Designing a minibinder against the transcriptional regulator PuuR

The target is the HTH-type transcriptional regulator PuuR from Eubacteriales: MSETNLILIGQKLKKIRKKQKLTLREVAQRMECSSPFLSMLENGRSGISLSKLQRLLSIYGLTMADLVENSSFSDRVVTLNEAAPLGNGRDSEGTEALLLVRNSSEKMMEPVLFRVQPGATLGPMQHLGEEFCYVIEGRFDVTLIDPDTGMREMYHLNAGDTIYHPSTTPHIWHNPSPDRLGVFIGAVTPPSF

The starting design is a 63-residue minibinder: MSEFEEFAEFAKKMLKELREQYRKAAKDFKSGKISPKSFERSLKYIKKKLEFIFSLFYFIFKQ

Structure prediction before any mutation:
């Protein structure tokens, strides 16, 4: 392992602190350590014991697992090739979901790109919050189900169209094309993944 | 428990989660549910997480 790895992790810790708008002095006080030590740590010039790292992360409201998820990072830009795949409950046959932001405990929205193969169906889905979706490519039949009555309403969306609904409204996305990929972005708040 | 033992337990948990991610991606790829490009993205994601866990070990135990 090179000093590059120390710098990388130190930079992540610095960005987490700055995102929470905390000074070195404020964090050092809570850590019962010196500000110079914390500065050296953030610049990759010093390591830290496991117990002290866990304490530092707890001050930020994070766990070691959150740090592995890269929940606070320097990169504002996520290219499509870098987008993290999502494989939890939303992976229906013939669909894939890509997270368009870095995972972070502080984010209030979760934009996801969905690719839906010809004839494939995504959902039914239901979760807390609200969301809007924008169709990038192809066509979609979107079914919303009234949570009180069970009434179904289908909307036909083309590329460039949007739809908004509470996420608590059960929703189904179907690609009716026999041979063309459908692509849309959904942005949900609060994050559901 | 020692810090070595505690880190080992953390790493074991993370590796178990990554193994499950790989298993699902591989199953979906073999069945045709995801494209080769989508499978490649999953592998790159898993690789990045593994590399970060190694970097964490170095960050904590380099002395």
């Amino acid at each position: 392992m090179s000093e590059t790895n120390l710098i990388l992790i130190g930079q992540k810790l610095k960005k987490i602190r700055k995102k929470q708008k905390l000074t070195l002095r404020e964090v050092a006080q809570r850590m019962e350590c010196s500000s110079p030590f914390l500065s050296m740590l953030e610049n990759g010039r010093s390591g830290i014991s496991l117990s002290k790292l866990q304490r530092l992360l707890s001050i930020y409201g994070l766990t070691m697992a959150d740090l592995v998820e890269n929940s606070s990072f320097s990169d504002r830009v996520v290219t499509l090739n870098e987008a993290a795949p999502l494989g939890n409950g939303r992976d229906s046959e013939g669909t894939e979901a890509l997270l368009l932001v870095r995972n972070s405990s502080e984010k209030m929205m979760e934009p996801v790109l969905f690719r839906v193969q010809p004839g494939a169906t995504l959902g039914p889905m239901q979760h807390l919050g609200e969301e809007f979706c924008y169709v990038i490519e192809g066509r979609f039949d979107v079914t919303l189900i009234d949570p009180d009555t069970g009434m179904r309403e289908m909307y036909h969306l083309n590329a460039g169209d949007t739809i908004y609904h509470p996420s608590t409204t059960p929703h189904i996305w179907h690609n009716p094309s026999p041979d063309r990929l459908g692509v849309f972005i959904g942005a949900v708040t609060p994050p559901s993944f | 428990m020692s810090e070595f033992e505690e880190f080992a337990e953390f790493a074991k948990k993370m590796l178990k989660e990554l193994r499950e991610q790989y298993r699902k991606a591989a199953k979906d790829f073999k069945s045709g549910k995801i494209s080769p490009k989508s499978f490649e993205r999953s592998l790159k994601y898993i690789k990045k997480k593994l590399e970060f866990i190694f970097s964490l070990f170095y960050f904590i135990f380099k002395q």

All structures and outcomes here are computed predictions, and none has been confirmed by experiment.

Trial 1. The complex between the target and the Glu3→Tyr/Phe10→Leu variant is predicted to be far weaker than with the starting design. In the binder's first helix, Glu3 hydrogen-bonds to target Ser51 and the backbone of Leu50 and Ser51, while binder Phe10 rests against target Met64, Ala65 and Val68. The variant cannot be placed reliably on the target. Losing either the carboxylate or the aromatic ring could be responsible, and neither substitution is kept.

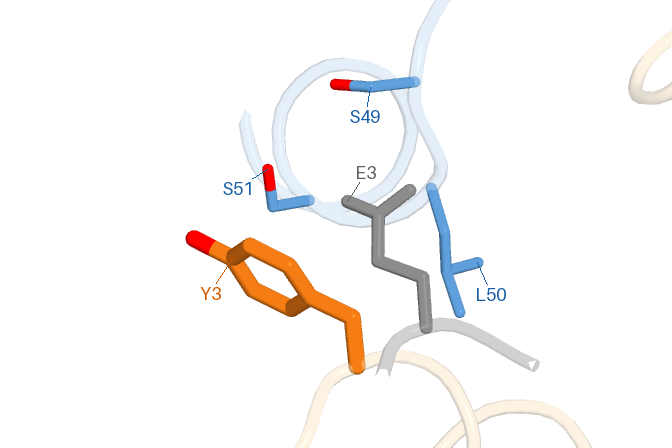
Glu3→Tyr is overlaid on the earlier pose, with the old side chain gray, the new one orange and target Ser49, Leu50 and Ser51 blue. Dashes in these pictures mark polar contacts in a single prediction; only those that persist from model to model count as bonds in the text.

Trial 2. The predicted affinity of the Phe10→Trp/Ser35→Arg variant, set against the starting design, comes out about even. Trp10 still meets target Met64 and Val68 but gives up Ala65. In the binder's loop, Arg35 grazes target Ser192 and Phe193, where serine had no lasting contact. Binder Arg41 also gains a salt bridge to target Glu110 and a hydrogen bond to the Phe193 backbone. These additions bring no net benefit, so the starting design stays.

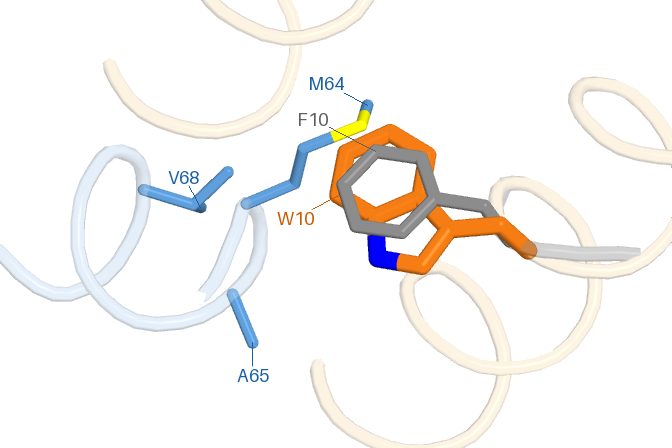
Phe10→Trp is shown in the new pose with target Met64, Ala65 and Val68.

Trial 3. Here's the takeaway for Tyr45→Arg: predicted binding improves. Tyr45, in the binder's second helix, lies against target Ala84 and Pro85. With arginine the binder shifts, and the new side chain contacts target Asn103, hydrogen-bonds to Ser105 and forms a salt bridge with Glu106. A long, positive side chain plausibly suits this polar patch, though the gain may also come from the shift itself. Arg45 is carried forward.

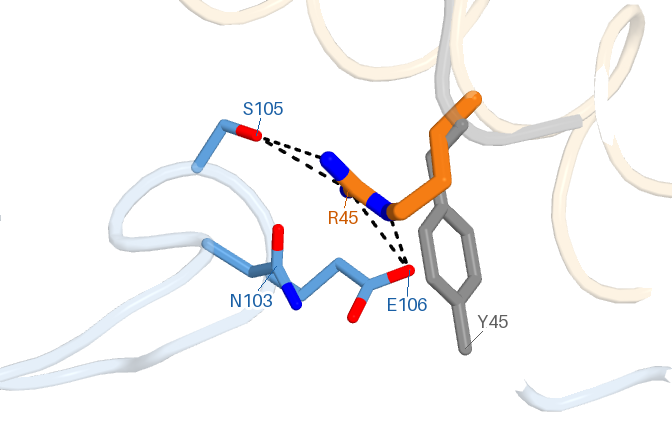
Tyr45→Arg is shown in the new pose with target Asn103, Ser105 and Glu106.

Trial 4. The short version for Glu6→Tyr/Ile60→Tyr: binding is expected to be far worse than for the best design so far. Binder Glu6 touches target Leu50 and hydrogen-bonds to Gln54, while binder Ile60, late in the second helix, fits against target Ser49, Leu50 and Leu53. No dependable pose emerges for the variant. Two bulky rings may crowd the surface around target Leu50, but their effects cannot be separated, and both are dropped.

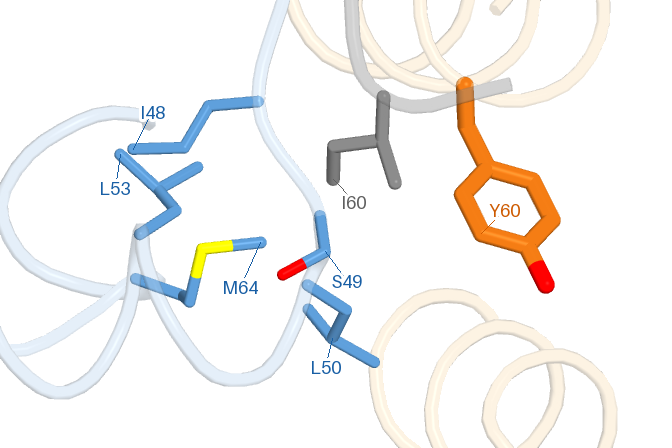
Ile60→Tyr is overlaid on the earlier pose near target Ser49, Leu50 and Leu53.

Trial 5. The Glu3→Ile/Gln21→Lys form of the binder is predicted to grip the target far less tightly than the best design so far. Isoleucine cannot make the hydrogen bonds that binder Glu3 forms with target Leu50 and Ser51. The second substitution replaces a first-helix glutamine that hydrogen-bonds to target Glu69. The rejected variant has no trustworthy pose, as in trial 1, which casts suspicion on the loss of Glu3 without isolating it.

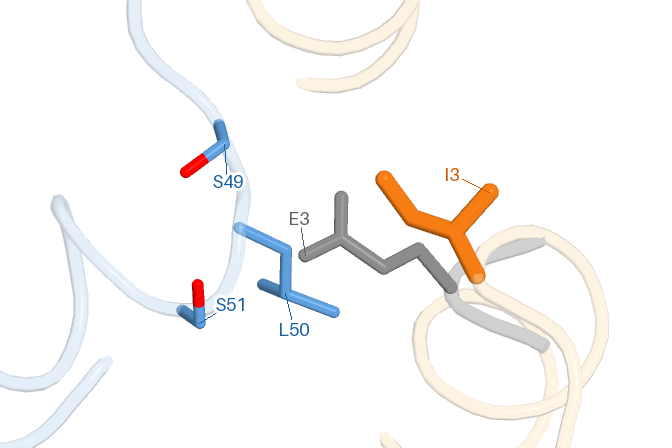
Glu3→Ile is overlaid on the earlier pose beside target Ser49, Leu50 and Ser51.

Trial 6. With Phe52→Val/Gln63→His in place, the binder is predicted to outperform the best design so far. In the second helix, Phe52 contacts target Ile9, Lys12, Leu67 and Val68, of which valine keeps Lys12 and Val68. At the binder's tail, His63 reaches target Leu6 and Gly47, whereas glutamine had no stable partner. Binder Phe59 also gains target Gly47, and binder Phe7 leaves target Met64. Reduced crowding, the new tail contact or both may help, and both substitutions are kept.

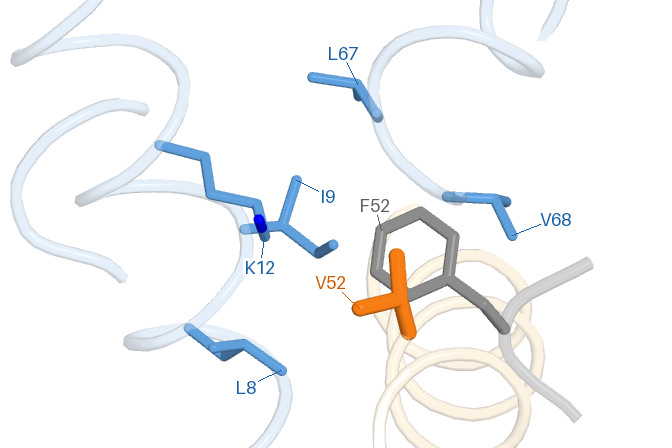
Phe52→Val is shown among target Ile9, Lys12, Leu67 and Val68.

Trial 7. The complex between the target and the Glu3→Ile/Lys49→Met variant is computed to be far weaker than with the best design so far. Binder Lys49, in the second helix, lies along target Val68 and forms salt bridges with Glu69 and Glu106. Methionine offers similar length without the charge, and the hydrogen-bonding group of binder Glu3 disappears too. Lost polar anchors are a reasonable explanation, though the pose is too uncertain to show it. Neither substitution stays.

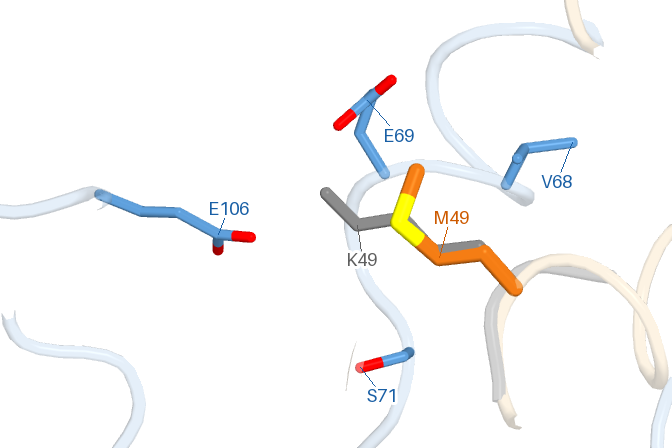
Lys49→Met is overlaid on the earlier pose near target Val68, Glu69 and Glu106.

Trial 8. The modelled affinity of the Phe59→Val variant comes out roughly level with the best design so far. In the binder's second helix, Phe59 reaches target Leu6, Ile9, Leu13, Leu41, Gly47, Ile48 and Leu53. Valine retains Leu6, Ile9, Gly47 and a backbone-to-backbone hydrogen bond with Ile48. Binder Glu3 loses hydrogen bonds to target Leu50 and Ser51, and binder Ile60 loses target Ser49. The contacts do not explain why so many losses cost so little. Phe59 is retained.

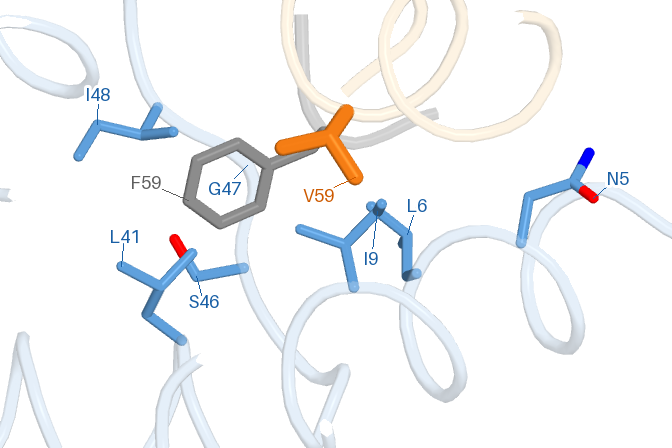
Phe59→Val is shown with target Leu6, Ile9, Leu41, Gly47 and Ile48.

Trial 9. Here's the takeaway for Val52→Tyr: predicted binding deteriorates relative to the best design so far. Tyrosine keeps target Lys12 and adds Ile9 and Ser71, but leaves Val68. Binder Phe7 regains target Met64, while binder Phe59 loses target Gly47 and Leu53. This partly reverses trial 6 and suggests that a large ring here disturbs how the helix sits. Val52 stays.

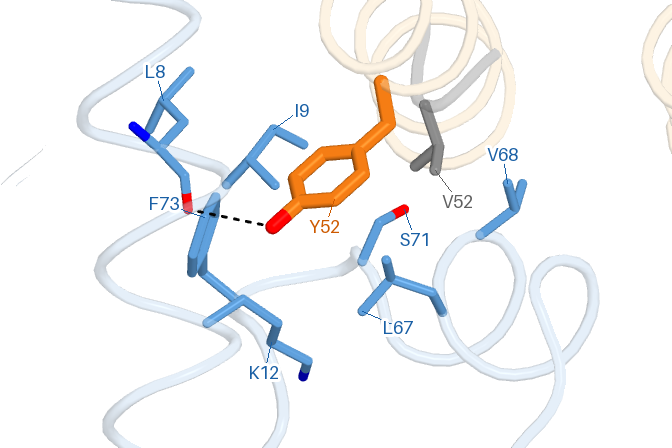
Val52→Tyr is shown with target Ile9, Lys12, Val68 and Ser71.

Trial 10. The short version for Met14→Tyr: expected binding is worse than for the best design so far. Met14, in the binder's first helix, covers target Ala65 and Val68. Tyrosine keeps Val68 and trades Ala65 for a hydrogen bond to target Glu69, while binder Phe59 loses target Leu53. Flexible, nonpolar methionine probably fits this patch better than a rigid ring, and it remains in place.

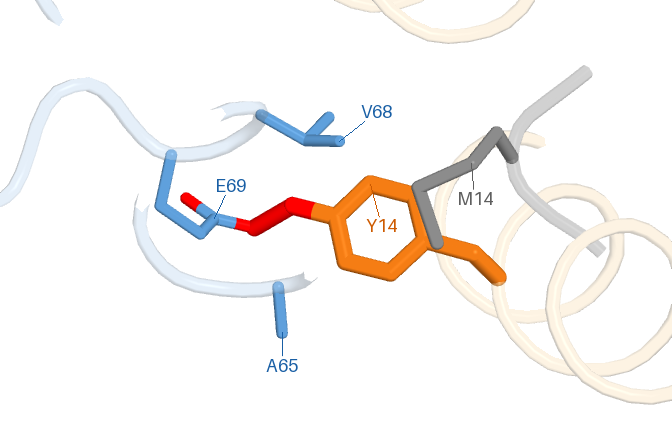
Met14→Tyr is shown beside target Ala65, Val68 and Glu69.

Trial 11. The Glu51→Lys/Tyr58→Val form of the binder is predicted to grip the target more tightly than the best design so far. Both positions are in the second helix. Glu51 only brushes target Leu8, whereas Lys51 settles against it, perhaps using its longer hydrocarbon stem. Val58 meets target Ser2 and Asn5 just as tyrosine does, so those contacts need no ring. Either substitution could supply the gain, and both are carried forward.

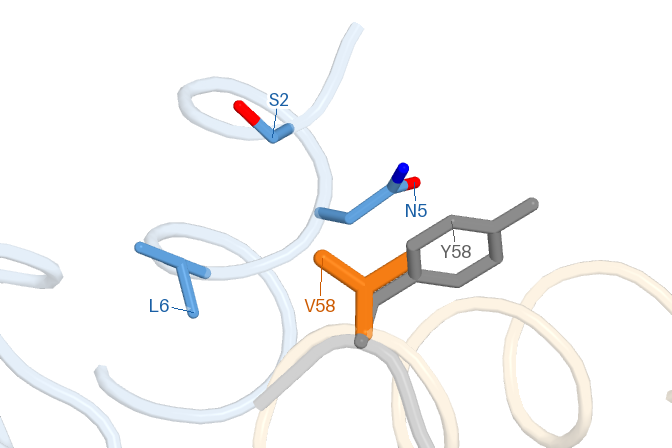
Tyr58→Val is shown next to target Ser2, Asn5 and Leu6.

Trial 12. With Ser55→Val in place, the binder is predicted to underperform the best design so far. Ser55, in the second helix, sits against target Asn5 and Ile9 and hydrogen-bonds to Asn5. Valine adds target Leu8 but forfeits that bond, and binder Lys51, Val52 and Phe54 lose target Leu8, Lys12 and Asn5, respectively. The site appears to prefer a small hydroxyl side chain to a branched, nonpolar one, so serine stays.

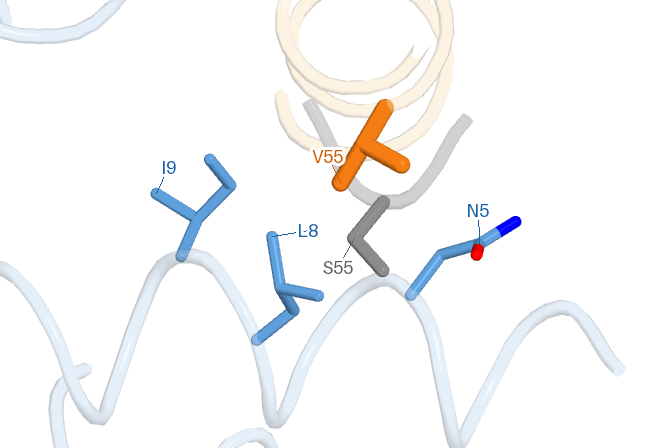
Ser55→Val is shown with target Asn5, Leu8 and Ile9.

Trial 13. The complex between the target and the Glu6→Gln/Arg45→Glu variant is modelled as about as tight as with the best design so far. Gln6 keeps target Leu50 but drops the hydrogen bond to Gln54. By this stage binder Arg45 has lost its earlier salt bridge and sits near the like charge of target Arg102, while its replacement touches target Asn103. Relieved repulsion might offset the lost bond, or neither may matter much. The pair is not adopted.

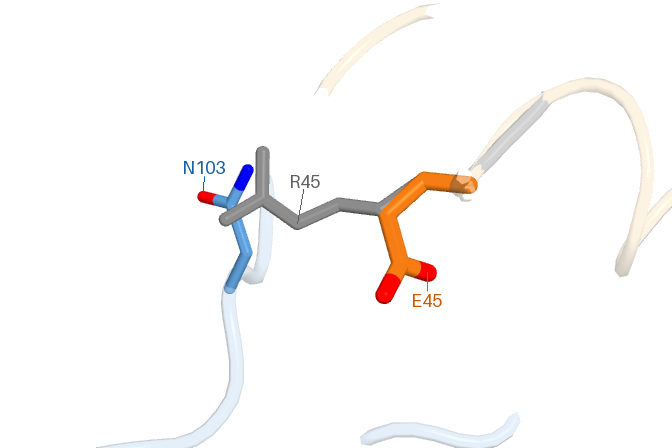
Arg45→Glu is shown in the new pose beside target Asn103.

Trial 14. The computed affinity of the Ile34→Thr/Lys49→Ile variant, set against the best design so far, comes out behind. Binder loop position 34 makes no consistent target contact with either side chain. Ile49 loses the salt bridge to target Glu69 and only skims Val68, which also slips away from binder Met14. That makes position 49 the likelier cause, although an indirect loop effect remains possible. Both substitutions are discarded.

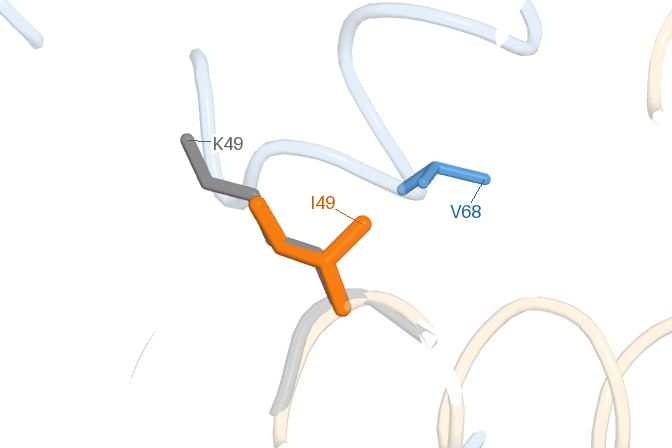
Lys49→Ile is shown in the new pose beside target Val68.

Trial 15. Here's the takeaway for Phe59→Leu: predicted binding holds about steady against the best design so far. Leucine keeps target Ile9, Gly47 and Ile48, including the backbone hydrogen bond, but no longer reaches Leu6, Leu13 or Leu41. Binder Gln21 gains a hydrogen bond to target Glu69, and binder His63 loses target Ile48. As with valine, a smaller nonpolar side chain seems sufficient, but it offers no advantage and Phe59 stays.

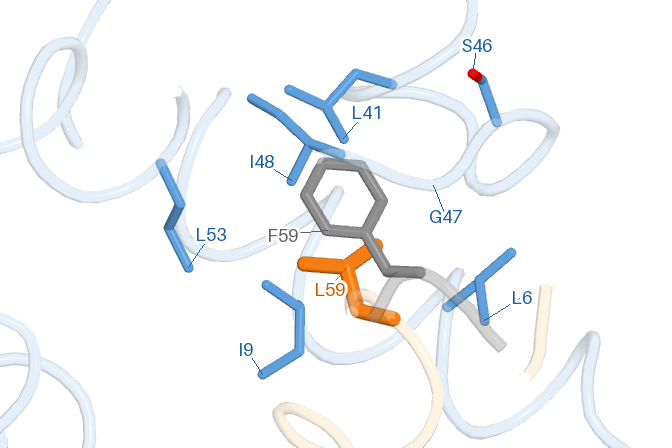
Phe59→Leu is shown among target Leu6, Ile9, Leu41, Gly47 and Ile48.

Trial 16. The short version for Phe10→Tyr/Lys49→Leu: binding is expected to be far worse than for the best design so far. Tyr10 keeps target Met64 and Val68 and hydrogen-bonds to the backbone of Met64 and Ala65. Leu49 still touches target Val68 and Glu69 but cannot form the salt bridge. Nearby packing also rearranges, with binder Met14 losing target Ala65. The missing charge, the cost of burying a hydroxyl or both may outweigh the new bonds, and neither substitution is kept.

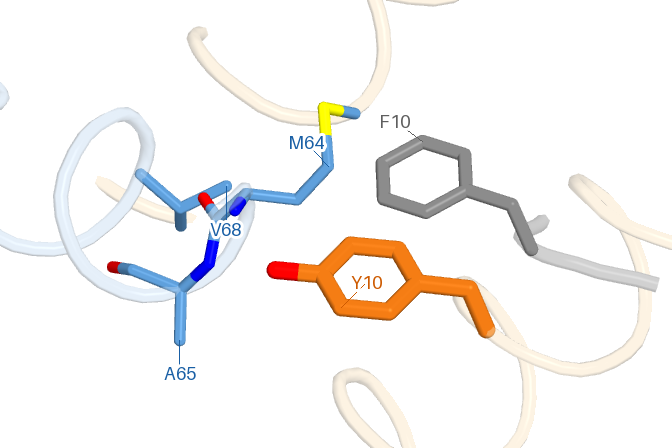
Phe10→Tyr is shown with target Met64, Ala65 and Val68.

The best design overall comes from trial 11, carries Tyr45→Arg/Glu51→Lys/Phe52→Val/Tyr58→Val/Gln63→His, and has a confidently modelled interface with far better predicted binding than the start: MSEFEEFAEFAKKMLKELREQYRKAAKDFKSGKISPKSFERSLKRIKKKLKVIFSLFVFIFKH

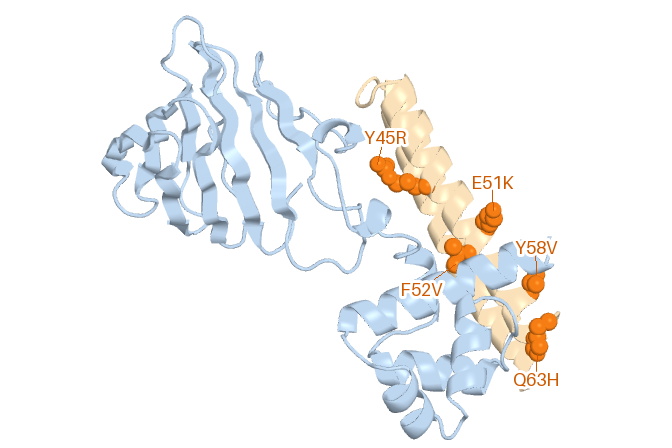
The final complex is shown with the target pale blue, the binder pale orange and the side chains that differ from the start as orange spheres.

The predictions favor a binder that covers the target's nonpolar surface and pins it with a few polar contacts. Binder Phe10, Met14 and Ile53 gather around target Val68, binder Leu56 and Phe59 cover target Ile9, and binder Ile60 meets target Leu50 and Leu53. Position 59 accepts phenylalanine, leucine or valine, each preserving the backbone hydrogen bond to target Ile48.

The favored polar anchors are a small hydroxyl at binder position 55 for target Asn5, a carboxylate at 3 for target Leu50 and Ser51, and a positive charge at 49 for target Glu69, although the last two rest on paired substitutions. Binder Val52 with His63, and Lys51 with Val58, are favored as pairs. Arginine beats tyrosine at 45, but its charge looks dispensable in the final design.

The predictions argue against tyrosine at binder positions 14 or 52, tyrosines at 6 and 60 together, valine at 55, and hydrophobic replacements at 3 or 49. Against this target, extra bulk or an added hydrogen bond does not reliably improve predicted binding, so check what each substitution costs the contacts around it.